User: The target is an Actinomycetota Lrp/AsnC ligand binding domain-containing protein.

Target sequence: MVQAYILIQTEVGKAAAVAAEIAGSPGVLSAEDVTGPYDVIVRAEAENVDQLGKMVTSRIQETEGITRTLTCPVVHL

Starting antibody Fv, numbered sequentially along each chain: VH: QVQLQQSGPELVKPGASVKISCKASGYDFIKYWLSWVKQRPGEGPEWIGRILPEYDITSSTGKFKDKATLTADKSSNTAYIHLSSLTSEDSAVYFCARIDKNFSLDYWGQGTTLTVSS VL: DIQMTQSPASLSASVGEAVTITCRLSENTDSYLAWYQQKQGKSPQLLVYRASNLEEGVPSRFSGSGSGTQFSLKINSLQPEDFGTYYCQHAWGSHFTFGGGTKLEIK

This is the structural model for those sequences.
Amino acid sequence: MVQAYILIQTEVGKAAAVAAEIAGSPGVLSAEDVTGPYDVIVRAEAENVDQLGKMVTSRIQETEGITRTLTCPVVHL
Amino acid sequence: QVQLQQSGPELVKPGASVKISCKASGYDFIKYWLSWVKQRPGEGPEWIGRILPEYDITSSTGKFKDKATLTADKSSNTAYIHLSSLTSEDSAVYFCARIDKNFSLDYWGQGTTLTVSS
Amino acid sequence: DIQMTQSPASLSASVGEAVTITCRLSENTDSYLAWYQQKQGKSPQLLVYRASNLEEGVPSRFSGSGSGTQFSLKINSLQPEDFGTYYCQHAWGSHFTFGGGTKLEIK
């Protein structure tokens, strides 16, 4: 299993709806609307990096109101 | 005691529309995704789509995009599926079912039989 | 879309026997797979969630296993009330898909 944080910017006023929609996806551990330079922080897991990438790409394409994403894989150094 | 109570059987003519209801009780209706499932006689279930009542967010398979419209009334804890331009292919039992935190359908309505007949 | 093949399509067995039903996916879904039992004229009932977790109230003779693209439901020591149709279901993104079903009949 690999984990990542996905930082999401949304259109104005859409953070809560985007967070709720993304939370409805298998592999999403949490999705919370936040303050700061990003509007939603998602914690997600997948079997491997390729599956994580597929999930992120699919959610961006399916979810209205997302303007930017940044995927930060969790490391254990 | 989660319960999903669906409206009664419908007999309709081809080309008509129908609206099937699913009244929820025993849980926080607006916080859970609710799905609709079609099952023709002698066939397995076919997933139609889902709604999150809190934000009125819906998704459905491409097959049902122009056939089914999902809505919810938060004040009555009731979800609806509206089926349009009915044909004999739409004759089936329609279920509502709650999506749980494990992405399974843990509670199901009793089903609503739709018969489209000339 | 992820394709699902459920096998066998039908199965005859005697009370007390053990049976195994399989569900194969065209691609990996990270084990978000559920199993349901459906009696004639009734709604499906959840048996197993996330491949191997038994839903509350389901008898311990039922068990789920598998990962990746291949999943199984096993019923040890069949009982008269176990006859009916079994379906697998997976979740990916915003969509759910059901397998074609396995009809379990008394021999």
């Amino acid at each position: 299993m690999v984990q990542a944080y996905i930082l999401i910017q949304t259109e104005v006023g859409k953070a809560a709806a985007v967070a709720a929609e993304i939370a409805g996806s298998p592999g999403v551990l949490s999705a919370e609307d936040v303050t700061g330079p990003y509007d939603v922080i998602v914690r997600a897991e997948a079997e491997n990096v390729d599956q994580l990438g597929k999930m992120v790409t699919s959610r961006i394409q399916e979810t209205e109101g997302i303007t930017r994403t940044l995927t930060c894989p969790v490391v254990h150094l | 005691q989660v319960q999903l109570q669906q409206s009664g059987p419908e007999l309709v003519k081809p080309g008509a529309s129908v609206k099937i209801s699913c009244k929820a009780s025993g849980y926080d209706f607006i916080k859970y995704w609710l799905s609709w499932v079609k099952q023709r006689p002698g066939e397995g279930p076919e997933w139609i789509g889902r709604i999150l009542p809190e934000y009125d967010i819906t998704s459905s398979t491409g097959k049902f995009k122009d056939k089914a419209t999902l809505t919810a009334d938060k004040s009555s804890n009731t979800a609806y599926i509206h089926l349009s331009s009915l044909t004999s292919e739409d004759s089936a039992v329609y279920f509502c079912a709650r999506i749980d935190k494990n992405f399974s359908l843990d509670y199901w309505g009793q089903g609503t039989t739709l018969t489209v007949s000339s | 879309d992820i394709q699902m093949t459920q096998s066998p399509a039908s199965l005859s067995a005697s009370v007390g026997e053990a049976v195994t039903i399989t569900c194969r996916l065209s691609e990996n879904t990270d084990s978000y797979l559920a199993w349901y039992q459906q009696k004639q004229g009734k709604s499906p009932q959840l048996l197993v969630y996330r491949a191997s977790n038994l839903e509350e109230g389901v008898p311990s003779r039922f068990s789920g296993s598998g990962s990746g693209t291949q999943f199984s439901l096993k019923i040890n020591s069949l009982q008269p009330e176990d006859f009916g149709t079994y379906y697998c279901q997976h979740a990916w993104g915003s969509h759910f898909t059901f397998g074609g079903g396995t009809k379990l009949e008394i021999k």

Reply: All structures and binding effects here come from computational prediction, not laboratory measurement.

User: The first round makes VH Y32->N and VL L33->V, G93->L and S94->D. G93 grazes target G24–P26 and R59, S94 hydrogen-bonds to target E62, and the others lack steady contacts. What happens?

Reply: This design is predicted to bind more tightly and becomes the incumbent. VL L93 rests on the target's helical M55 and S58, plausibly adding buried surface, while VL D94 sits near like-charged target E62. No single substitution can be credited.

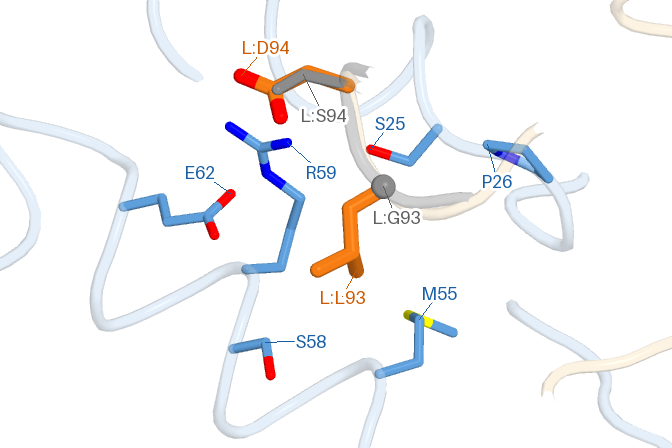
VL G93->L and S94->D near target M55, S58 and E62, with old side chains gray, new ones orange and target residues blue. The close-ups each come from a single predicted structure, whose polar contacts are dashed; only those that persist from model to model count as bonds in the text.

User: What about VH L52->I and F103->I? L52 contacts target A20, and F103, in CDR-H3, covers target G24, S25 and P26.

Reply: The variant is predicted to bind much more weakly. VH I52 only brushes A20, and VH I103 loses S25. Branched side chains may cover these surfaces poorly.

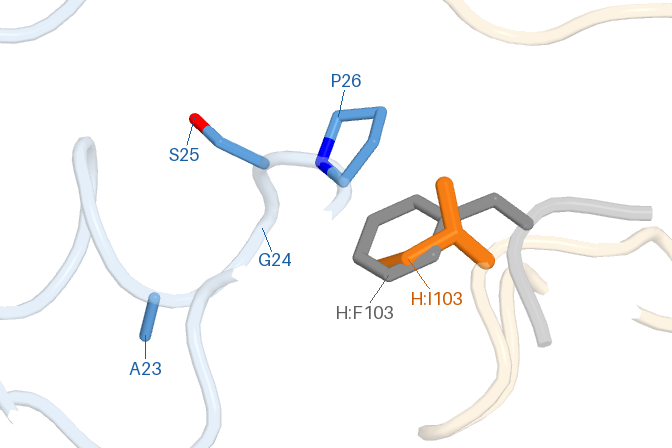
VH F103->I beside target G24, S25 and P26.

User: And VH F103->V with VL N28->I and D94->S? F103 covers target G24–P26, N28's backbone hydrogen-bonds to target Q51, and D94 neighbors target E62.

Reply: Predicted binding is far weaker. VL I28 keeps the backbone bond and VL S94 bonds to E62, but VH V103 reaches only P26. Valine is probably too small to replace the ring.

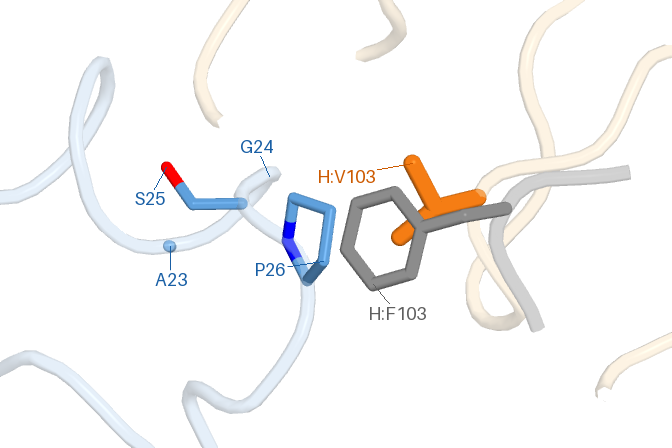
VH F103->V beside target G24, S25 and P26.

User: Next are VL T29->V, D30->L and D94->N. T29 grazes target Q51, D30 bonds to target E47's backbone despite their like charges, and D94 lies near target E62.

Reply: Predicted binding stays about the same, so the incumbent remains. VL L30 lies against target M1 and E45–E47, VL N94 hydrogen-bonds to target S25, and VL V29 has no steady contact. New contacts may offset lost hydrogen bonds to E47.

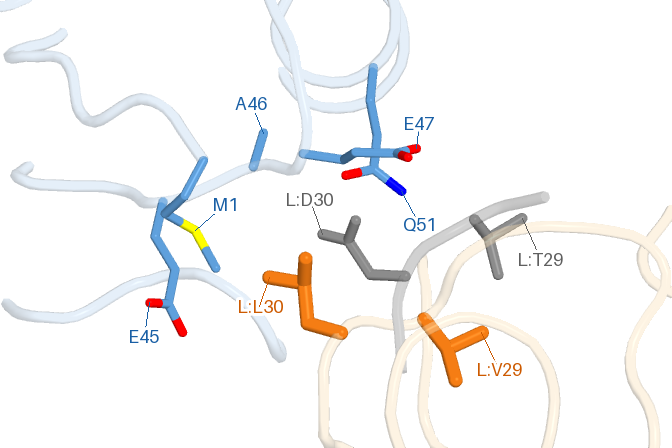
VL D30->L and T29->V near target M1, E45–E47 and Q51.

User: How do VL N28->K, A91->W, W92->Y and L93->D fare? On the target, N28 bonds to Q51, A91 grazes P26, W92 contacts K54 and M55, and L93 contacts M55 and S58.

Reply: They are predicted to bind much more weakly, with no reliable placement on the target. Crowding at VL 91 or a charge beside target M55 could be responsible, but there are no contacts to check.

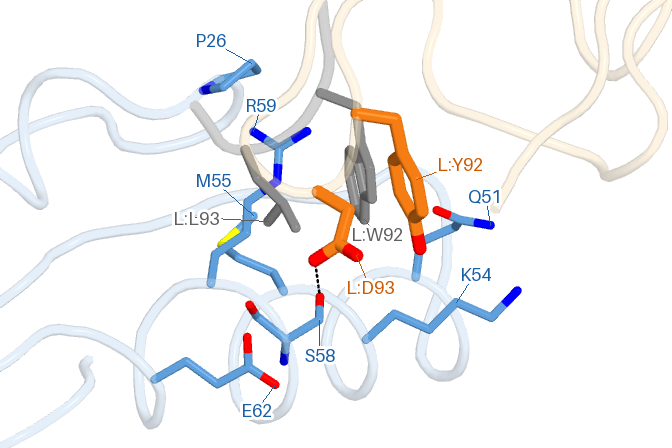
VL L93->D and W92->Y near target K54, M55 and S58.

User: Consider VL N28->E, D30->S and S31->A. N28's backbone bonds to target Q51, while D30 and S31 hydrogen-bond to target E47.

Reply: Predicted binding hardly moves, and the incumbent stays. VL E28 retains the backbone bond, whereas VL S30 and A31 only skim E47. Removing repulsion may compensate for the missing bonds.

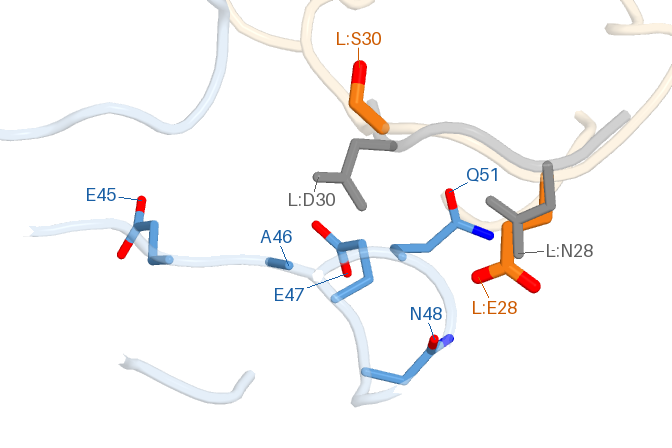
VL N28->E and D30->S near target E47 and Q51.

User: What of VH D56->G and VL L93->G? D56 has no steady contact, and L93 rests on target M55 and S58.

Reply: The pair is predicted to bind more weakly. VL G93 merely grazes target G24–P26 and R59. Losing leucine's packing is a likely cause, though VH G56 could also loosen its loop.

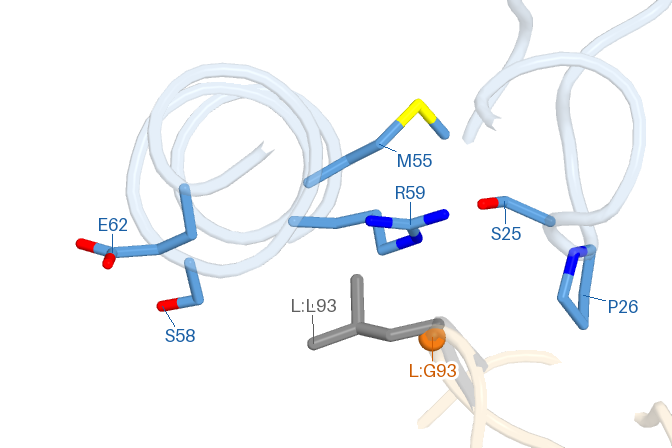
VL L93->G near target M55, S58 and R59.

User: Now VL T29->V and H95->W. T29 grazes target Q51, and H95 has no steady contact.

Reply: This variant is predicted to bind more tightly and takes over as incumbent. VL V29 still just grazes Q51 and VL W95 makes no steady contact, so any benefit is probably indirect. VL N28 gains contacts with target E47 and Q51, and VH W33 shifts from target G24 to E21.

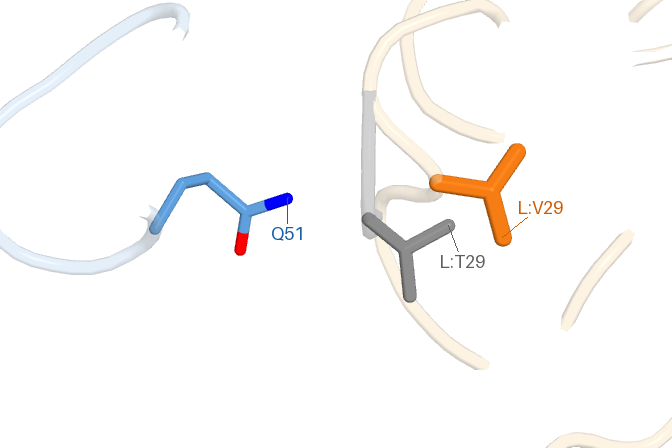
VL T29->V beside target Q51.

User: Take VH F103->Y with VL V29->I, Y32->R and D94->V. On the target, F103 covers G24–P26, V29 grazes Q51, and Y32 contacts P26 and bonds to G27's backbone. D94 now hydrogen-bonds to S25 and salt-bridges R59.

Reply: Much weaker binding is predicted, and no dependable complex emerges. Losing VL Y32's ring or VL D94's charge pair could matter, but the substitutions cannot be separated.

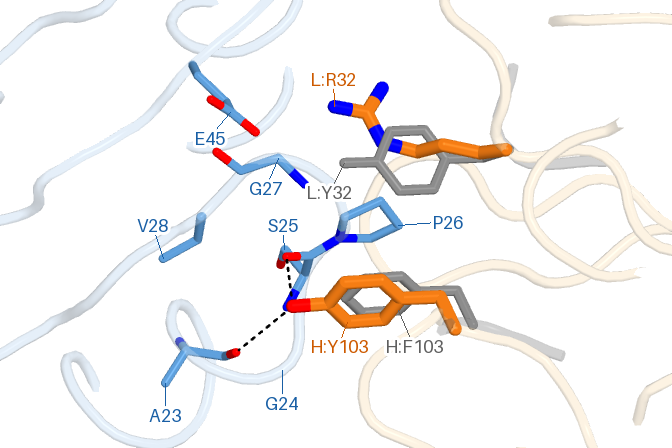
VH F103->Y and VL Y32->R near target G24–G27.

User: And VL V29->T with A91->V? These residues lightly touch target Q51 and P26, respectively.

Reply: The design is predicted to bind more weakly. VL T29 still grazes Q51 and VL V91 presses on P26, but VL W92 loses P26 and VL D30 loses its Q51 bond. Extra bulk at 91 may displace its neighbors.

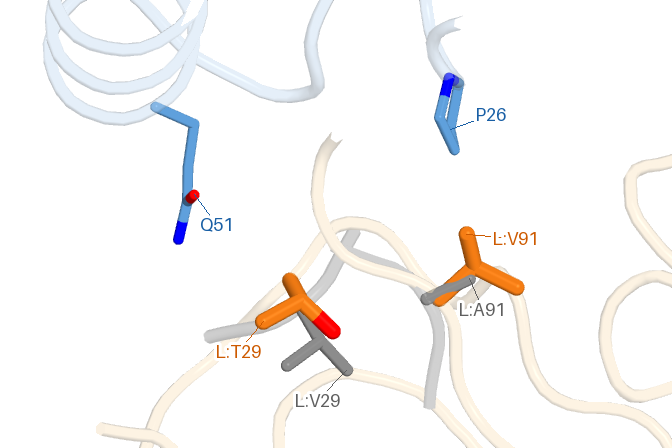
VL A91->V and V29->T near target P26 and Q51.

User: What about VH I57->Y and F103->I with VL D30->I and D94->Y? On the target, I57 contacts E21, F103 covers G24–P26, D30 bonds to E47 and Q51, and D94 to S25 and R59.

Reply: Predicted binding falls sharply, and the antibody's position becomes uncertain. Removing an aromatic contact and several polar bonds together is probably too disruptive.

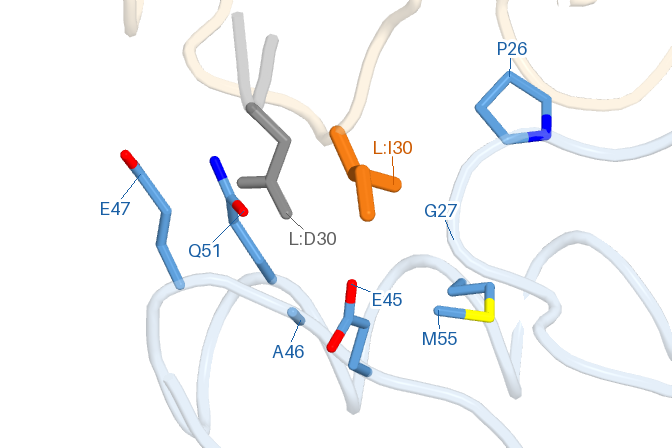
VL D30->I near target E47 and Q51.

User: Suppose VH Y55->V, I57->Y and F103->H join VL D30->K. Y55 lies on target A16, A17 and A20, I57 on E21 and F103 on G24–P26, while D30 bonds to target E47 and Q51.

Reply: That combination is predicted to bind far more weakly, without a trustworthy arrangement. Valine may cover the helix's alanines poorly, and histidine offers a smaller, more polar ring, but the cause is unresolved.

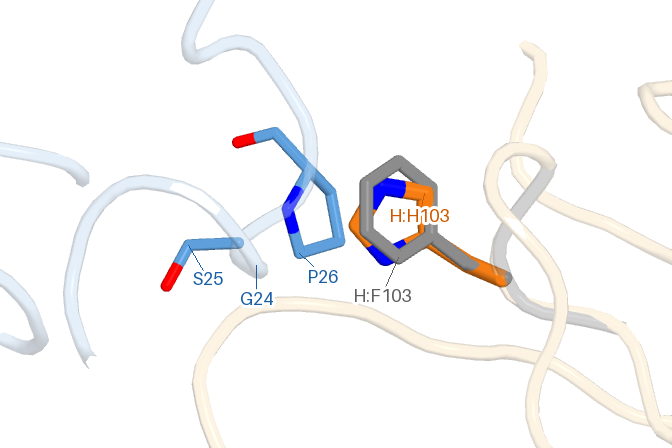
VH F103->H near target G24–P26, with the variant overlaid on the earlier design's pose.

User: How about VL D30->W and A91->M? D30 hydrogen-bonds to target E47 and Q51, and A91 skims target P26.

Reply: These are predicted to bind much more weakly. VL W30 spreads over target M1 and E45–E47 without those bonds, VL M91 contacts P26, and VL D94 loses target S25. The added bulk may push neighbors out of position.

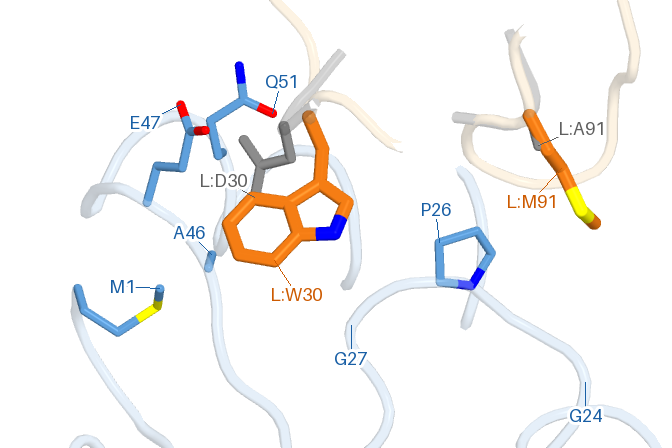
VL D30->W and A91->M near target M1, P26 and E47.

User: Then VL D30->N, L93->G and D94->S? D30 bonds to target E47 and Q51, L93 now leans on target R59, and D94 bonds to target S25 and R59.

Reply: The prediction is far weaker binding. VL N30 preserves both hydrogen bonds, but VL G93 and S94 scarcely reach R59. That points toward the lost CDR-L3 packing and salt bridge.

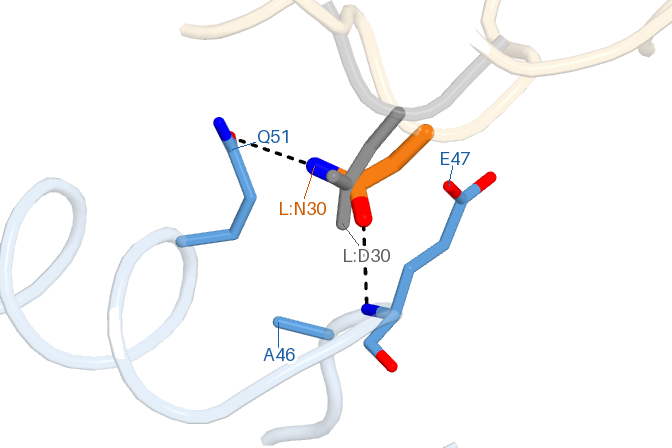
VL D30->N beside target E47 and Q51.

User: What follows from VH D56->A and F103->Y with VL F96->Y? Only F103 steadily contacts the target, at G24–P26.

Reply: The result is predicted to bind more tightly and becomes the incumbent. VH Y103 keeps that packing and adds a hydrogen bond to S25's backbone, while VL N28 gains one to target Q51. VH A56 and VL Y96 make no steady contact. Tyrosine's hydroxyl plausibly helps, suggesting its earlier setback came from the accompanying substitutions, though it is never tried alone.

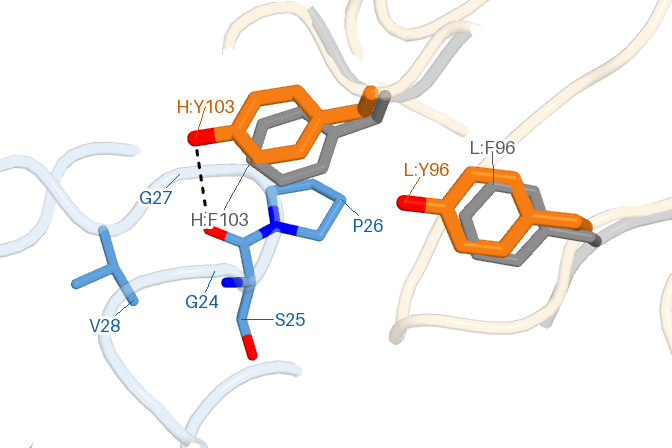
VH F103->Y and VL F96->Y near target G24–V28.

User: And VL W92->F, L93->Y, D94->N and Y96->M? On the target, W92 contacts Q51 and M55, L93 contacts R59, and D94 bonds to S25 and R59. Y96 has no steady contact.

Reply: This set is predicted to bind much more weakly, leaving the incumbent in place. VL Y93 contacts target S58 and R59, and VL N94 keeps the S25 bond, but the salt bridge disappears and VL F92 loses Q51 and M55. Those losses probably outweigh the new packing.

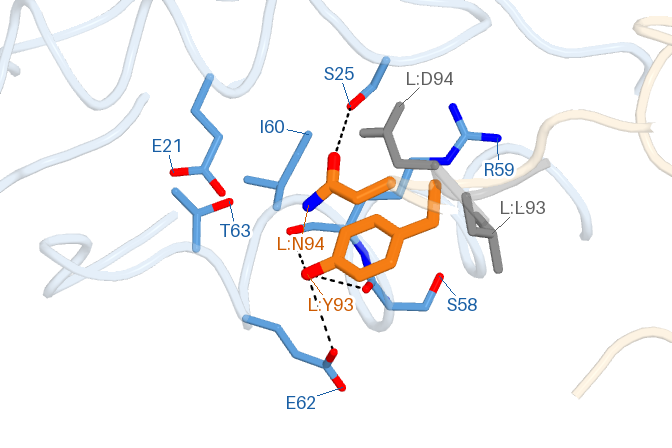
VL L93->Y and D94->N near target S25, S58 and R59.

User: Which design is best overall?

Reply: The incumbent from round fifteen, predicted to bind far more tightly than the start, with a confidently modelled interface. It carries VH Y32->N, D56->A and F103->Y, plus VL T29->V, L33->V, G93->L, S94->D, H95->W and F96->Y.

Its sequence is: VH: QVQLQQSGPELVKPGASVKISCKASGYDFIKNWLSWVKQRPGEGPEWIGRILPEYAITSSTGKFKDKATLTADKSSNTAYIHLSSLTSEDSAVYFCARIDKNYSLDYWGQGTTLTVSS VL: DIQMTQSPASLSASVGEAVTITCRLSENVDSYVAWYQQKQGKSPQLLVYRASNLEEGVPSRFSGSGSGTQFSLKINSLQPEDFGTYYCQHAWLDWYTFGGGTKLEIK

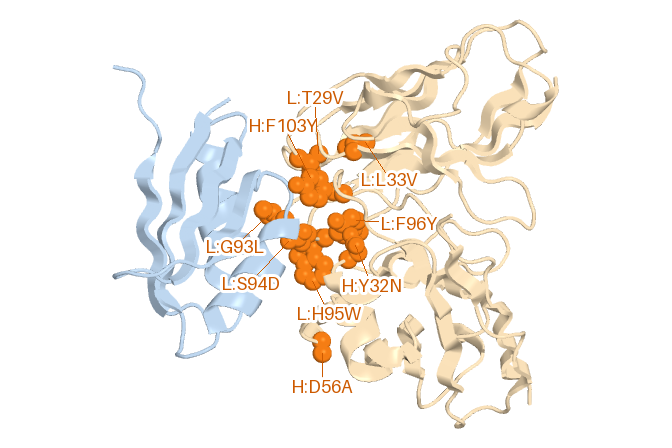
The final complex, with the target pale blue, the binder pale orange and side chains that differ from the start as orange spheres.

User: What does this target want from a binder?

Reply: The predictions favor large aromatic rings on the target's G24–G27 stretch, with hydrogen bonds to its backbone, as VH Y103 and VL Y32 provide. On the target's A16–E21 helix, the best design keeps VH W33, L52, Y55 and I57. For target Q51, M55 and R59, the predictions favor bulky VL W92, nonpolar L93 and acidic D94, which also bonds to target S25. VL N28 and D30 supply hydrogen bonds to target E47 and Q51, although that edge tolerates some substitutions.

They disfavor isoleucine, valine or histidine at VH 103, anything larger than alanine at VL 91, and a return to glycine at VL 93. Because every round combines substitutions, each preference remains an inference.